Client: My target is a DUF4314 domain-containing protein from Desulfonatronospira: MRKSIMKAGDSVVVKSGTKDPDLEIDIGGWQGRIVEIDKNQKTFLIEWDSHTLKHMPSEVIEQCEAMNWDWERMYLYQEDIDPADPRDNNEDRENISSHLNNKYSWAGLGEEGKRILNVLEKAKSGDDIDAFVSV

The starting design is an 84-residue minibinder: MRRGWYAREDEDEDEEVSEELAVVRKDPAELARNGGDVTREELRRHAINYLEYKEELPDSEAAKQALERYKRTIVRAALKRKRQ

Predicted complex (target, then binder):
Amino acid sequence: MRKSIMKAGDSVVVKSGTKDPDLEIDIGGWQGRIVEIDKNQKTFLIEWDSHTLKHMPSEVIEQCEAMNWDWERMYLYQEDIDPADPRDNNEDRENISSHLNNKYSWAGLGEEGKRILNVLEKAKSGDDIDAFVSV
Amino acid sequence: MRRGWYAREDEDEDEEVSEELAVVRKDPAELARNGGDVTREELRRHAINYLEYKEELPDSEAAKQALERYKRTIVRAALKRKRQ
């Protein structure tokens, strides 16, 4: 097998069968670019590309937001990744990134979500919560 | 660095983490995992927990941020549940 040195900016794909250690989801085939490398090259910070972001399950993004994790980036080991041809450009990535960040922000709740939020914010008692869960 | 999602930095990263704050940081992930599949009773439990912790936790930036994330997660779960 060819042993090449990976560098920042290189496009990589996650090897088949790889699972994320935090959520235990299958991340095989996810692709992104190296944005940071540990000094001894034990870990690589991968920024997911537009295609990976477009297909990222909403529950993954929701769990990251709940845990205050950045769903756009992950640390991986060299054995987790292979070189891959790029499949997007920076503009493609930034467009989908901006869209998703808005979607999962407070602004992205929509009118129904904002109404639900208002009910919870005004709640002061268990009776108010009973009303909240009935909406 | 270990494998895993990149953790976002918090302005109060040096603040001591109470047992209550640790729960408020962790409970939302469980709810987010099951979103629209959460039962009415589970949603009620989380909403009551949120109200209680809002009263109990100190007025610190770390507590405010954790409670804000919990509130958002509860609202989004409620919205997903309603759409089912």

What does the site look like?

Consultant: The binder's N-terminal loop runs along the target strand around Y75. Binder helix 1 lies near target M67, while helices 2 and 3 cover a hydrophobic surface including target W106, L117, L120 and F132, bordered by acidic residues. All structures here are computer models, and the effects on binding are predicted from them, not measured.

Client: In the binder's loop, G4 makes a backbone hydrogen bond with target Y75. What does G4→S do?

Consultant: Predicted binding stays about the same. Serine keeps that bond, which needs no particular side chain. The starting design remains the parent sequence, which changes only when a variant improves on it.

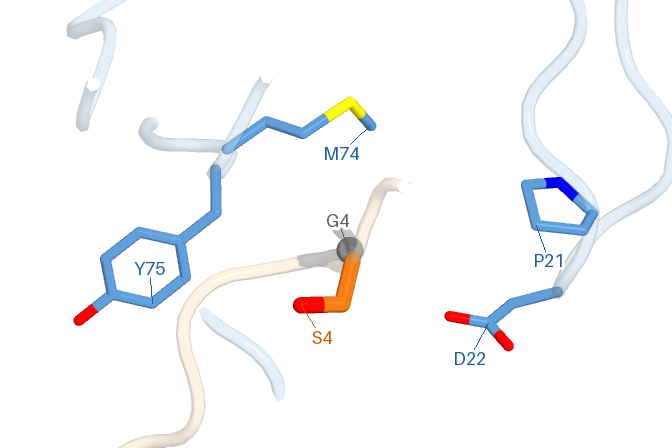
G4→S near target D22 and Y75, with the old side chain gray, the new one orange and target residues blue. Dashes in these pictures mark polar contacts in a single prediction; a bond that most other predictions lack is treated as absent in the text.

Client: Binder M1 rests against target T43 and Y75. What about M1→H?

Consultant: It is expected to neither help nor hurt. Histidine hydrogen-bonds to target Y75, with backbone-mediated bonds to target D38 and Q41. Binder R3 loses some contacts, which may offset those gains.

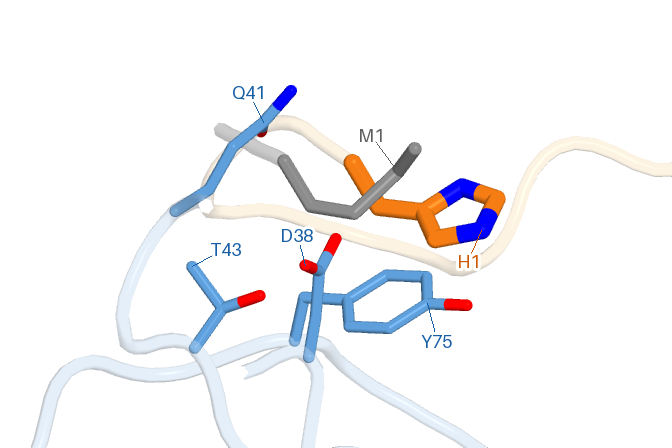
M1→H with target D38, Q41, T43 and Y75.

Client: Loop residue R8 forms a salt bridge with target E65 and lies along target N68, W69 and D70. How does R8→Y fare?

Consultant: Little change in binding is predicted. Tyrosine gives up the salt bridge but follows the same target loop and hydrogen-bonds to its D70, possibly an even trade.

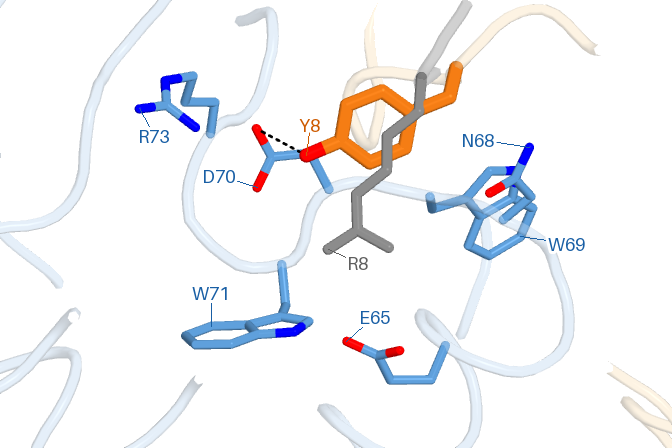
R8→Y with target E65, N68, W69 and D70.

Client: Back at binder G4, with its backbone bond to target Y75, what about G4→L?

Consultant: This substitution is predicted to be neutral. The bond persists and leucine adds no contact, so, as with serine, the backbone seems to be what counts.

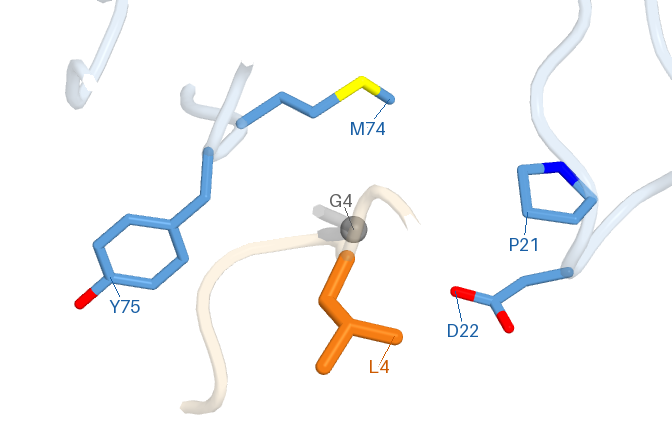
G4→L with target P21, D22, M74 and Y75.

Client: In helix 2, R40 touches target V133 and hydrogen-bonds to target S134. What happens with R40→W?

Consultant: It is predicted to impair binding severely. The variant cannot be placed reliably on the target, so its contacts are unknown. Perhaps a rigid, bulky ring cannot fit where flexible arginine does.

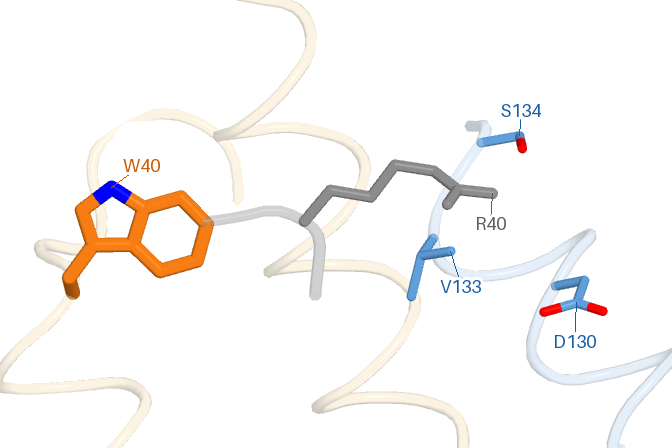
R40→W laid onto the parent's pose, with target D130, V133 and S134.

Client: Loop residue W5 nestles among target L23, W30, W69, W71, M74 and others, hydrogen-bonding to target D20. And W5→V?

Consultant: Binding is expected to stay roughly level. Valine still touches target D22, L23 and W69 but loses the rest of the pocket. The contacts don't explain why that costs so little.

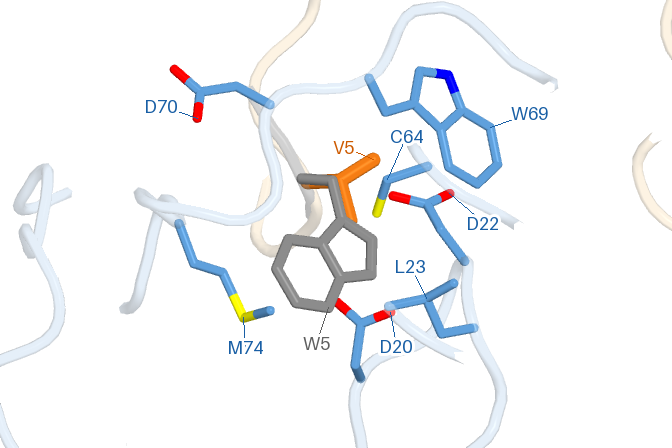
W5→V with target D20, D22, L23, W69 and M74.

Client: L51, in helix 2, contacts target A123 and I129. What does L51→F do?

Consultant: It is predicted to improve binding, and this variant becomes the parent sequence. Phenylalanine keeps target A123 and reaches target L120, which binder Y50 releases; the larger ring probably covers this hydrophobic patch better. Elsewhere, binder R25 meets target M67 and binder R83 pairs with target E112, though that pair also appears in neutral variants.

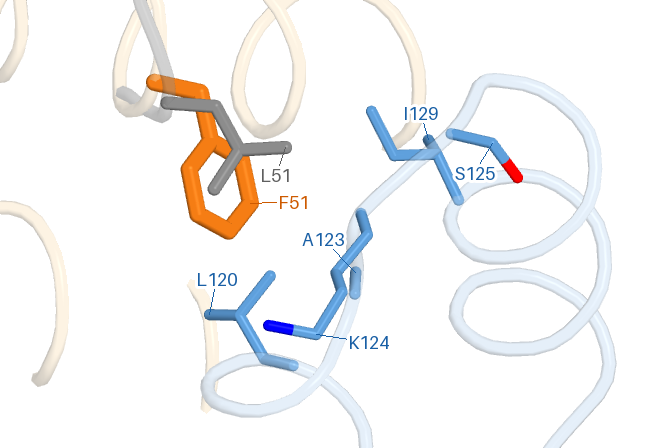
L51→F with target L120, A123 and I129.

Client: So R25, in helix 1, now leans on target M67. What about R25→G?

Consultant: That is expected to hurt badly. Glycine makes no lasting contact, and binder P28, A29 and A32 lose their contacts with target A66, M67 and E62, respectively. Losing the side chain, or gaining backbone flexibility, may unseat this helix.

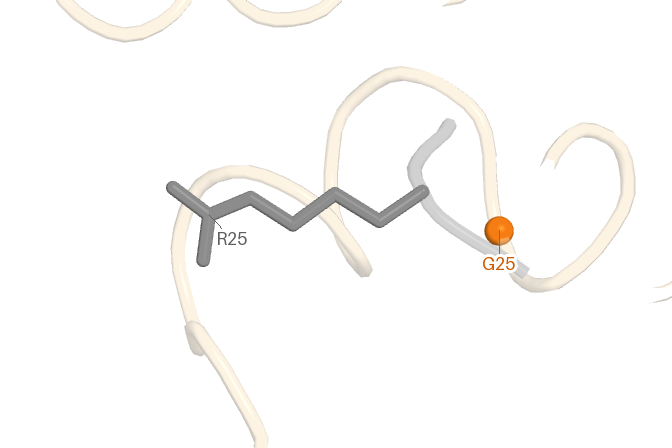
R25→G, with the parent binder laid onto the variant's pose and no target residue near enough to draw.

Client: Loop residue D10 only grazes target N68. How does D10→Q compare?

Consultant: Predicted binding is essentially unchanged. Glutamine is just as peripheral, so the charge here probably matters little.

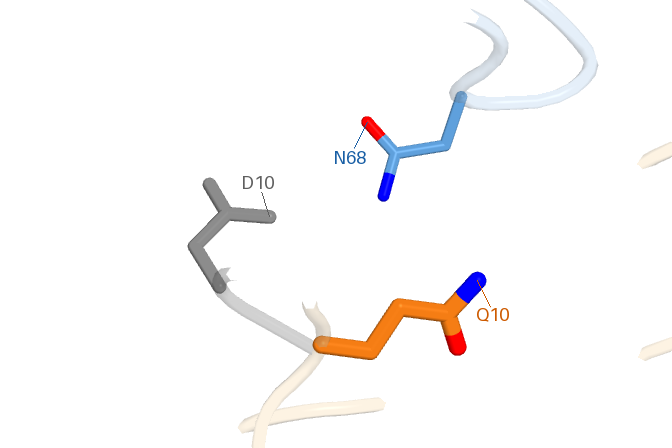
D10→Q beside target N68.

Client: In helix 3, R76 forms a salt bridge with target E62, bonds to the backbone of target K103 and touches target Y104 and L109. What of R76→E?

Consultant: The substitution is predicted to impair binding. Glutamate still touches target L109 but puts a negative charge beside target E62, likely turning attraction into repulsion. Binder R72 also loses its salt bridge with target E65.

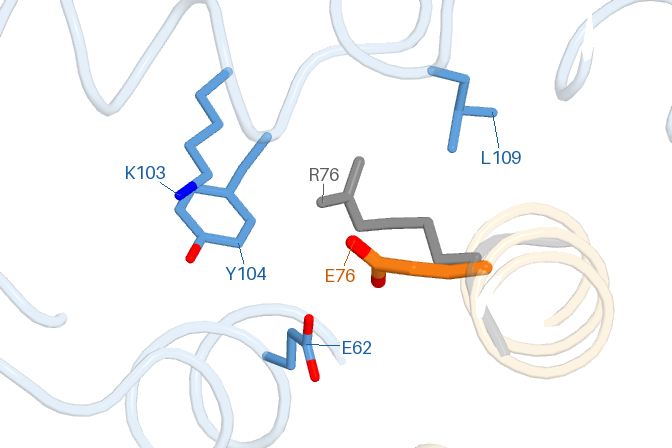
R76→E with target E62, K103, Y104 and L109.

Client: K71, on the same helix, lies against target W106 and L117 and pairs with target E121. And K71→V?

Consultant: It is expected to hurt greatly, and no dependable bound arrangement emerges. Lysine plausibly does two jobs, covering hydrophobic residues with its stem and reaching the glutamate with its charged tip. Valine is short, uncharged and less suited to a helix.

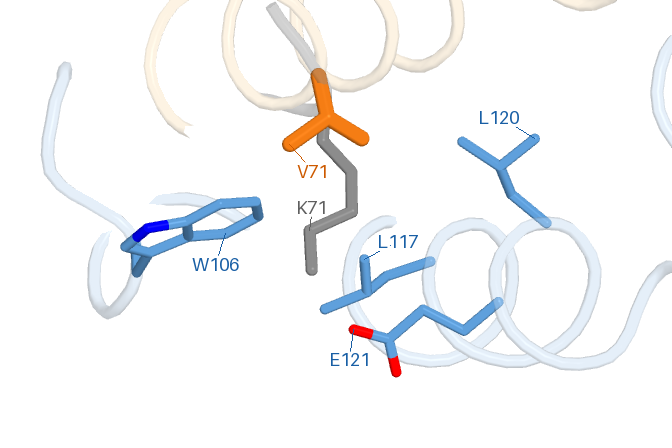
K71→V laid onto the parent's pose, with target W106, L117, L120 and E121.

Client: Binder R8 still pairs with target E65 and lines target N68 to D70. What does R8→A do?

Consultant: No appreciable effect on binding is predicted. Alanine merely brushes target N68. Together with the tyrosine variant, this suggests that arginine is dispensable here, although new contacts elsewhere may compensate.

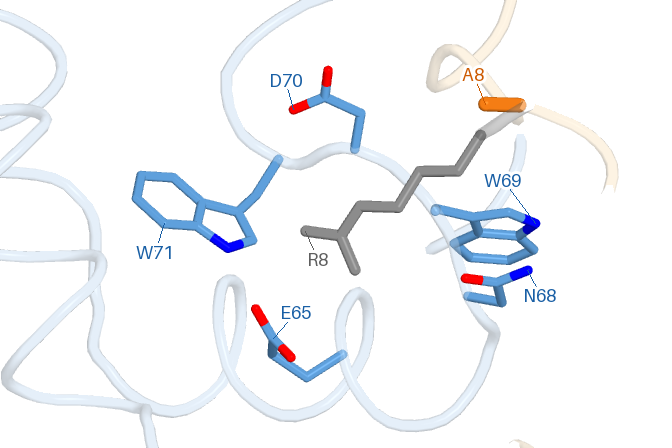
R8→A with target E65, N68, W69 and D70.

Client: P28, in helix 1, sits against target A66. What happens with P28→G?

Consultant: This one is expected to help, and it joins L51→F in the parent sequence. Glycine hardly reaches target A66, but binder R69 gains a salt bridge and a hydrogen bond with target E65, and binder E68 bonds to target W106. Removing a rigid proline may let the helices settle differently; the local contact alone doesn't explain the gain.

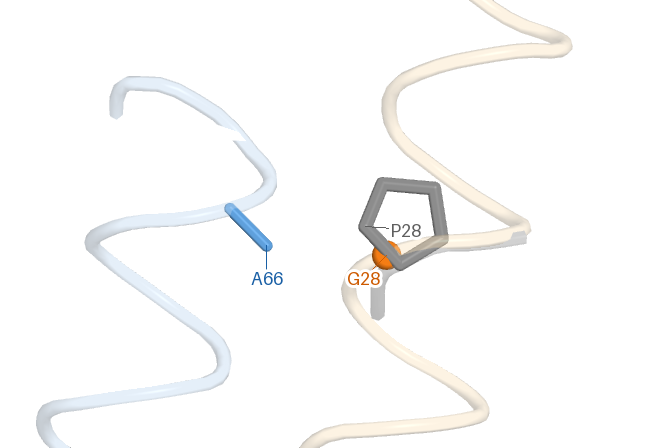
P28→G beside target A66.

Client: R72, in helix 3, pairs with target E65, bonds to the backbone of target Y104 and touches target W106. What about R72→Q?

Consultant: Expected binding holds steady. Glutamine loses the salt bridge, keeps the other contacts and adds a bond to the backbone of target S105. A neutral hydrogen-bond donor apparently suffices.

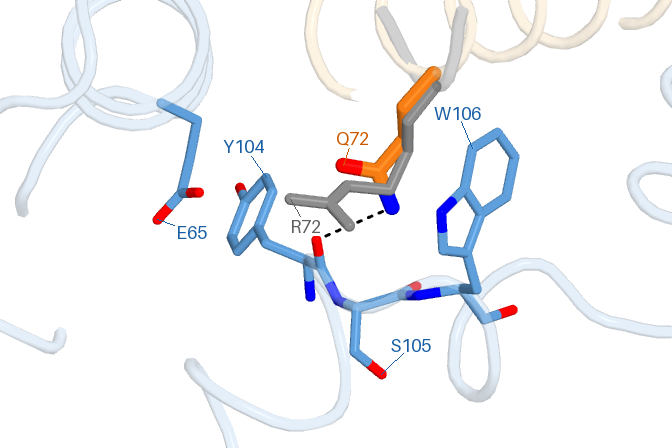
R72→Q with target E65, Y104, S105 and W106.

Client: Further along helix 3, K82 pairs with target E112 and touches target V135, close to the target's positive R115. And K82→R?

Consultant: The variant is predicted to bind about as well as the parent sequence. Arginine adds a bond to the backbone of target V135, but probably experiences much the same attraction and repulsion.

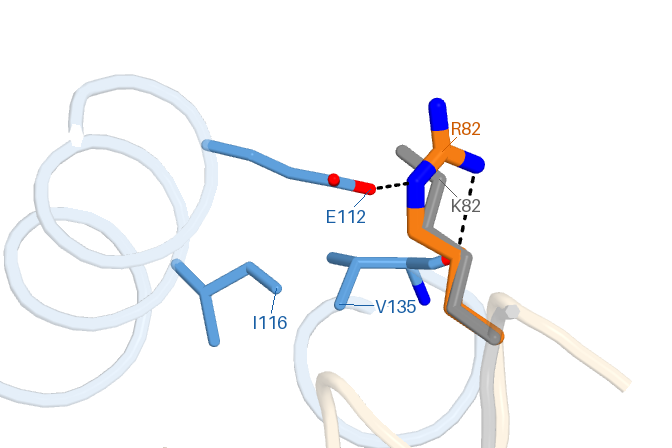
K82→R with target E112, I116 and V135.

Client: K26, in helix 1, contacts target M67. How does K26→A fare?

Consultant: It makes little difference to predicted binding. Alanine only skims target M67, while binder R33 gains a hydrogen bond to target Q63. The lysine's contact seems to contribute little.

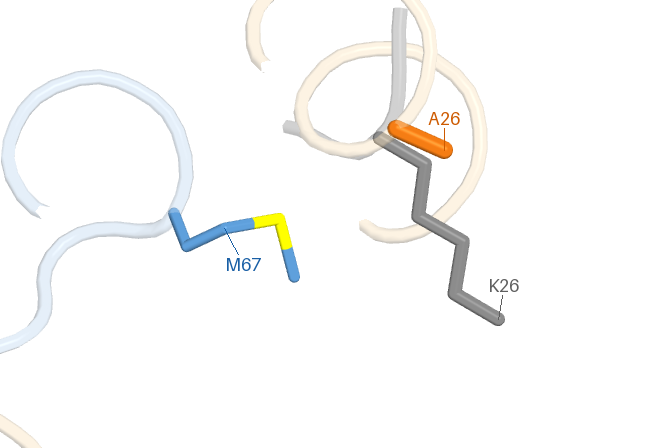
K26→A beside target M67.

Client: I48, in helix 2, makes only glancing contact with target I129. What does I48→A do?

Consultant: It is expected to leave binding much as it is. Alanine's contact is equally faint, suggesting that bulk is unnecessary here.

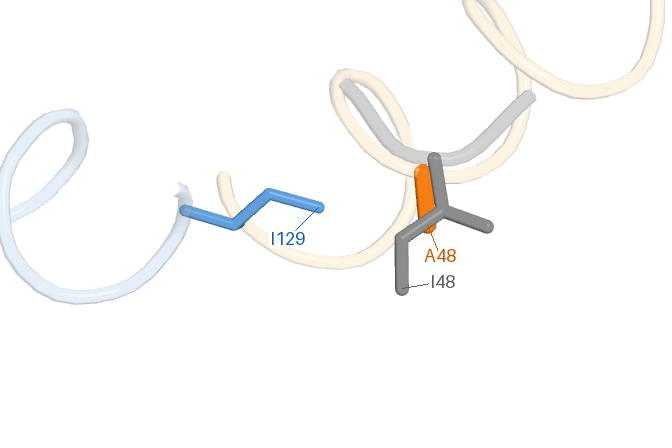
I48→A beside target I129.

Client: Which design comes out best overall?

Consultant: The one carrying L51→F and P28→G. Together they are predicted to improve binding greatly over the start, with a confidently modelled interface. Its sequence is: MRRGWYAREDEDEDEEVSEELAVVRKDGAELARNGGDVTREELRRHAINYFEYKEELPDSEAAKQALERYKRTIVRAALKRKRQ

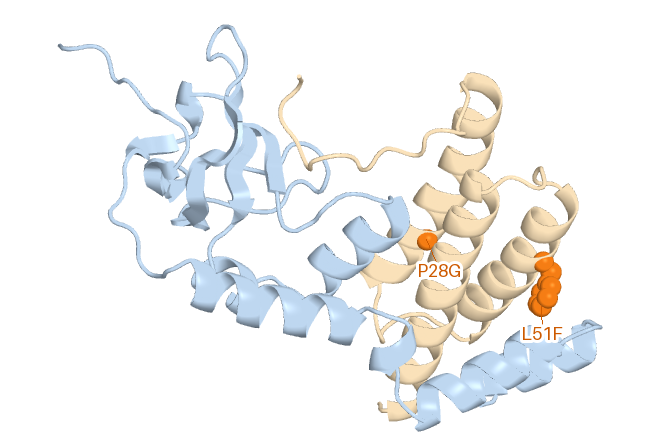
The final complex, with the target pale blue, the binder pale orange, and L51→F and P28→G as orange spheres.

Client: What does this target want from a binder?

Consultant: The predictions favor hydrophobic cover bordered by positive charge. On the binder, that means phenylalanine at 51 against target L120 and A123, lysine at 71 reaching past target W106 to E121, and a positive side chain at 76 near target E62. They also favor keeping R25 and R40, and glycine over proline at 28. Binder L43, I74, V75 and L79 line the hydrophobic surface, though no variant tests them.

The binder's loop tolerates the individual substitutions at 1, 4, 5, 8 and 10, perhaps partly because it attaches through its backbone. Alanine at 26 or 48, glutamine at 72 and arginine at 82 also appear acceptable. The predictions argue against negative charge at 76, short branched valine at 71, bulky tryptophan at 40 and glycine at 25, even though glycine is favored just one helical turn away.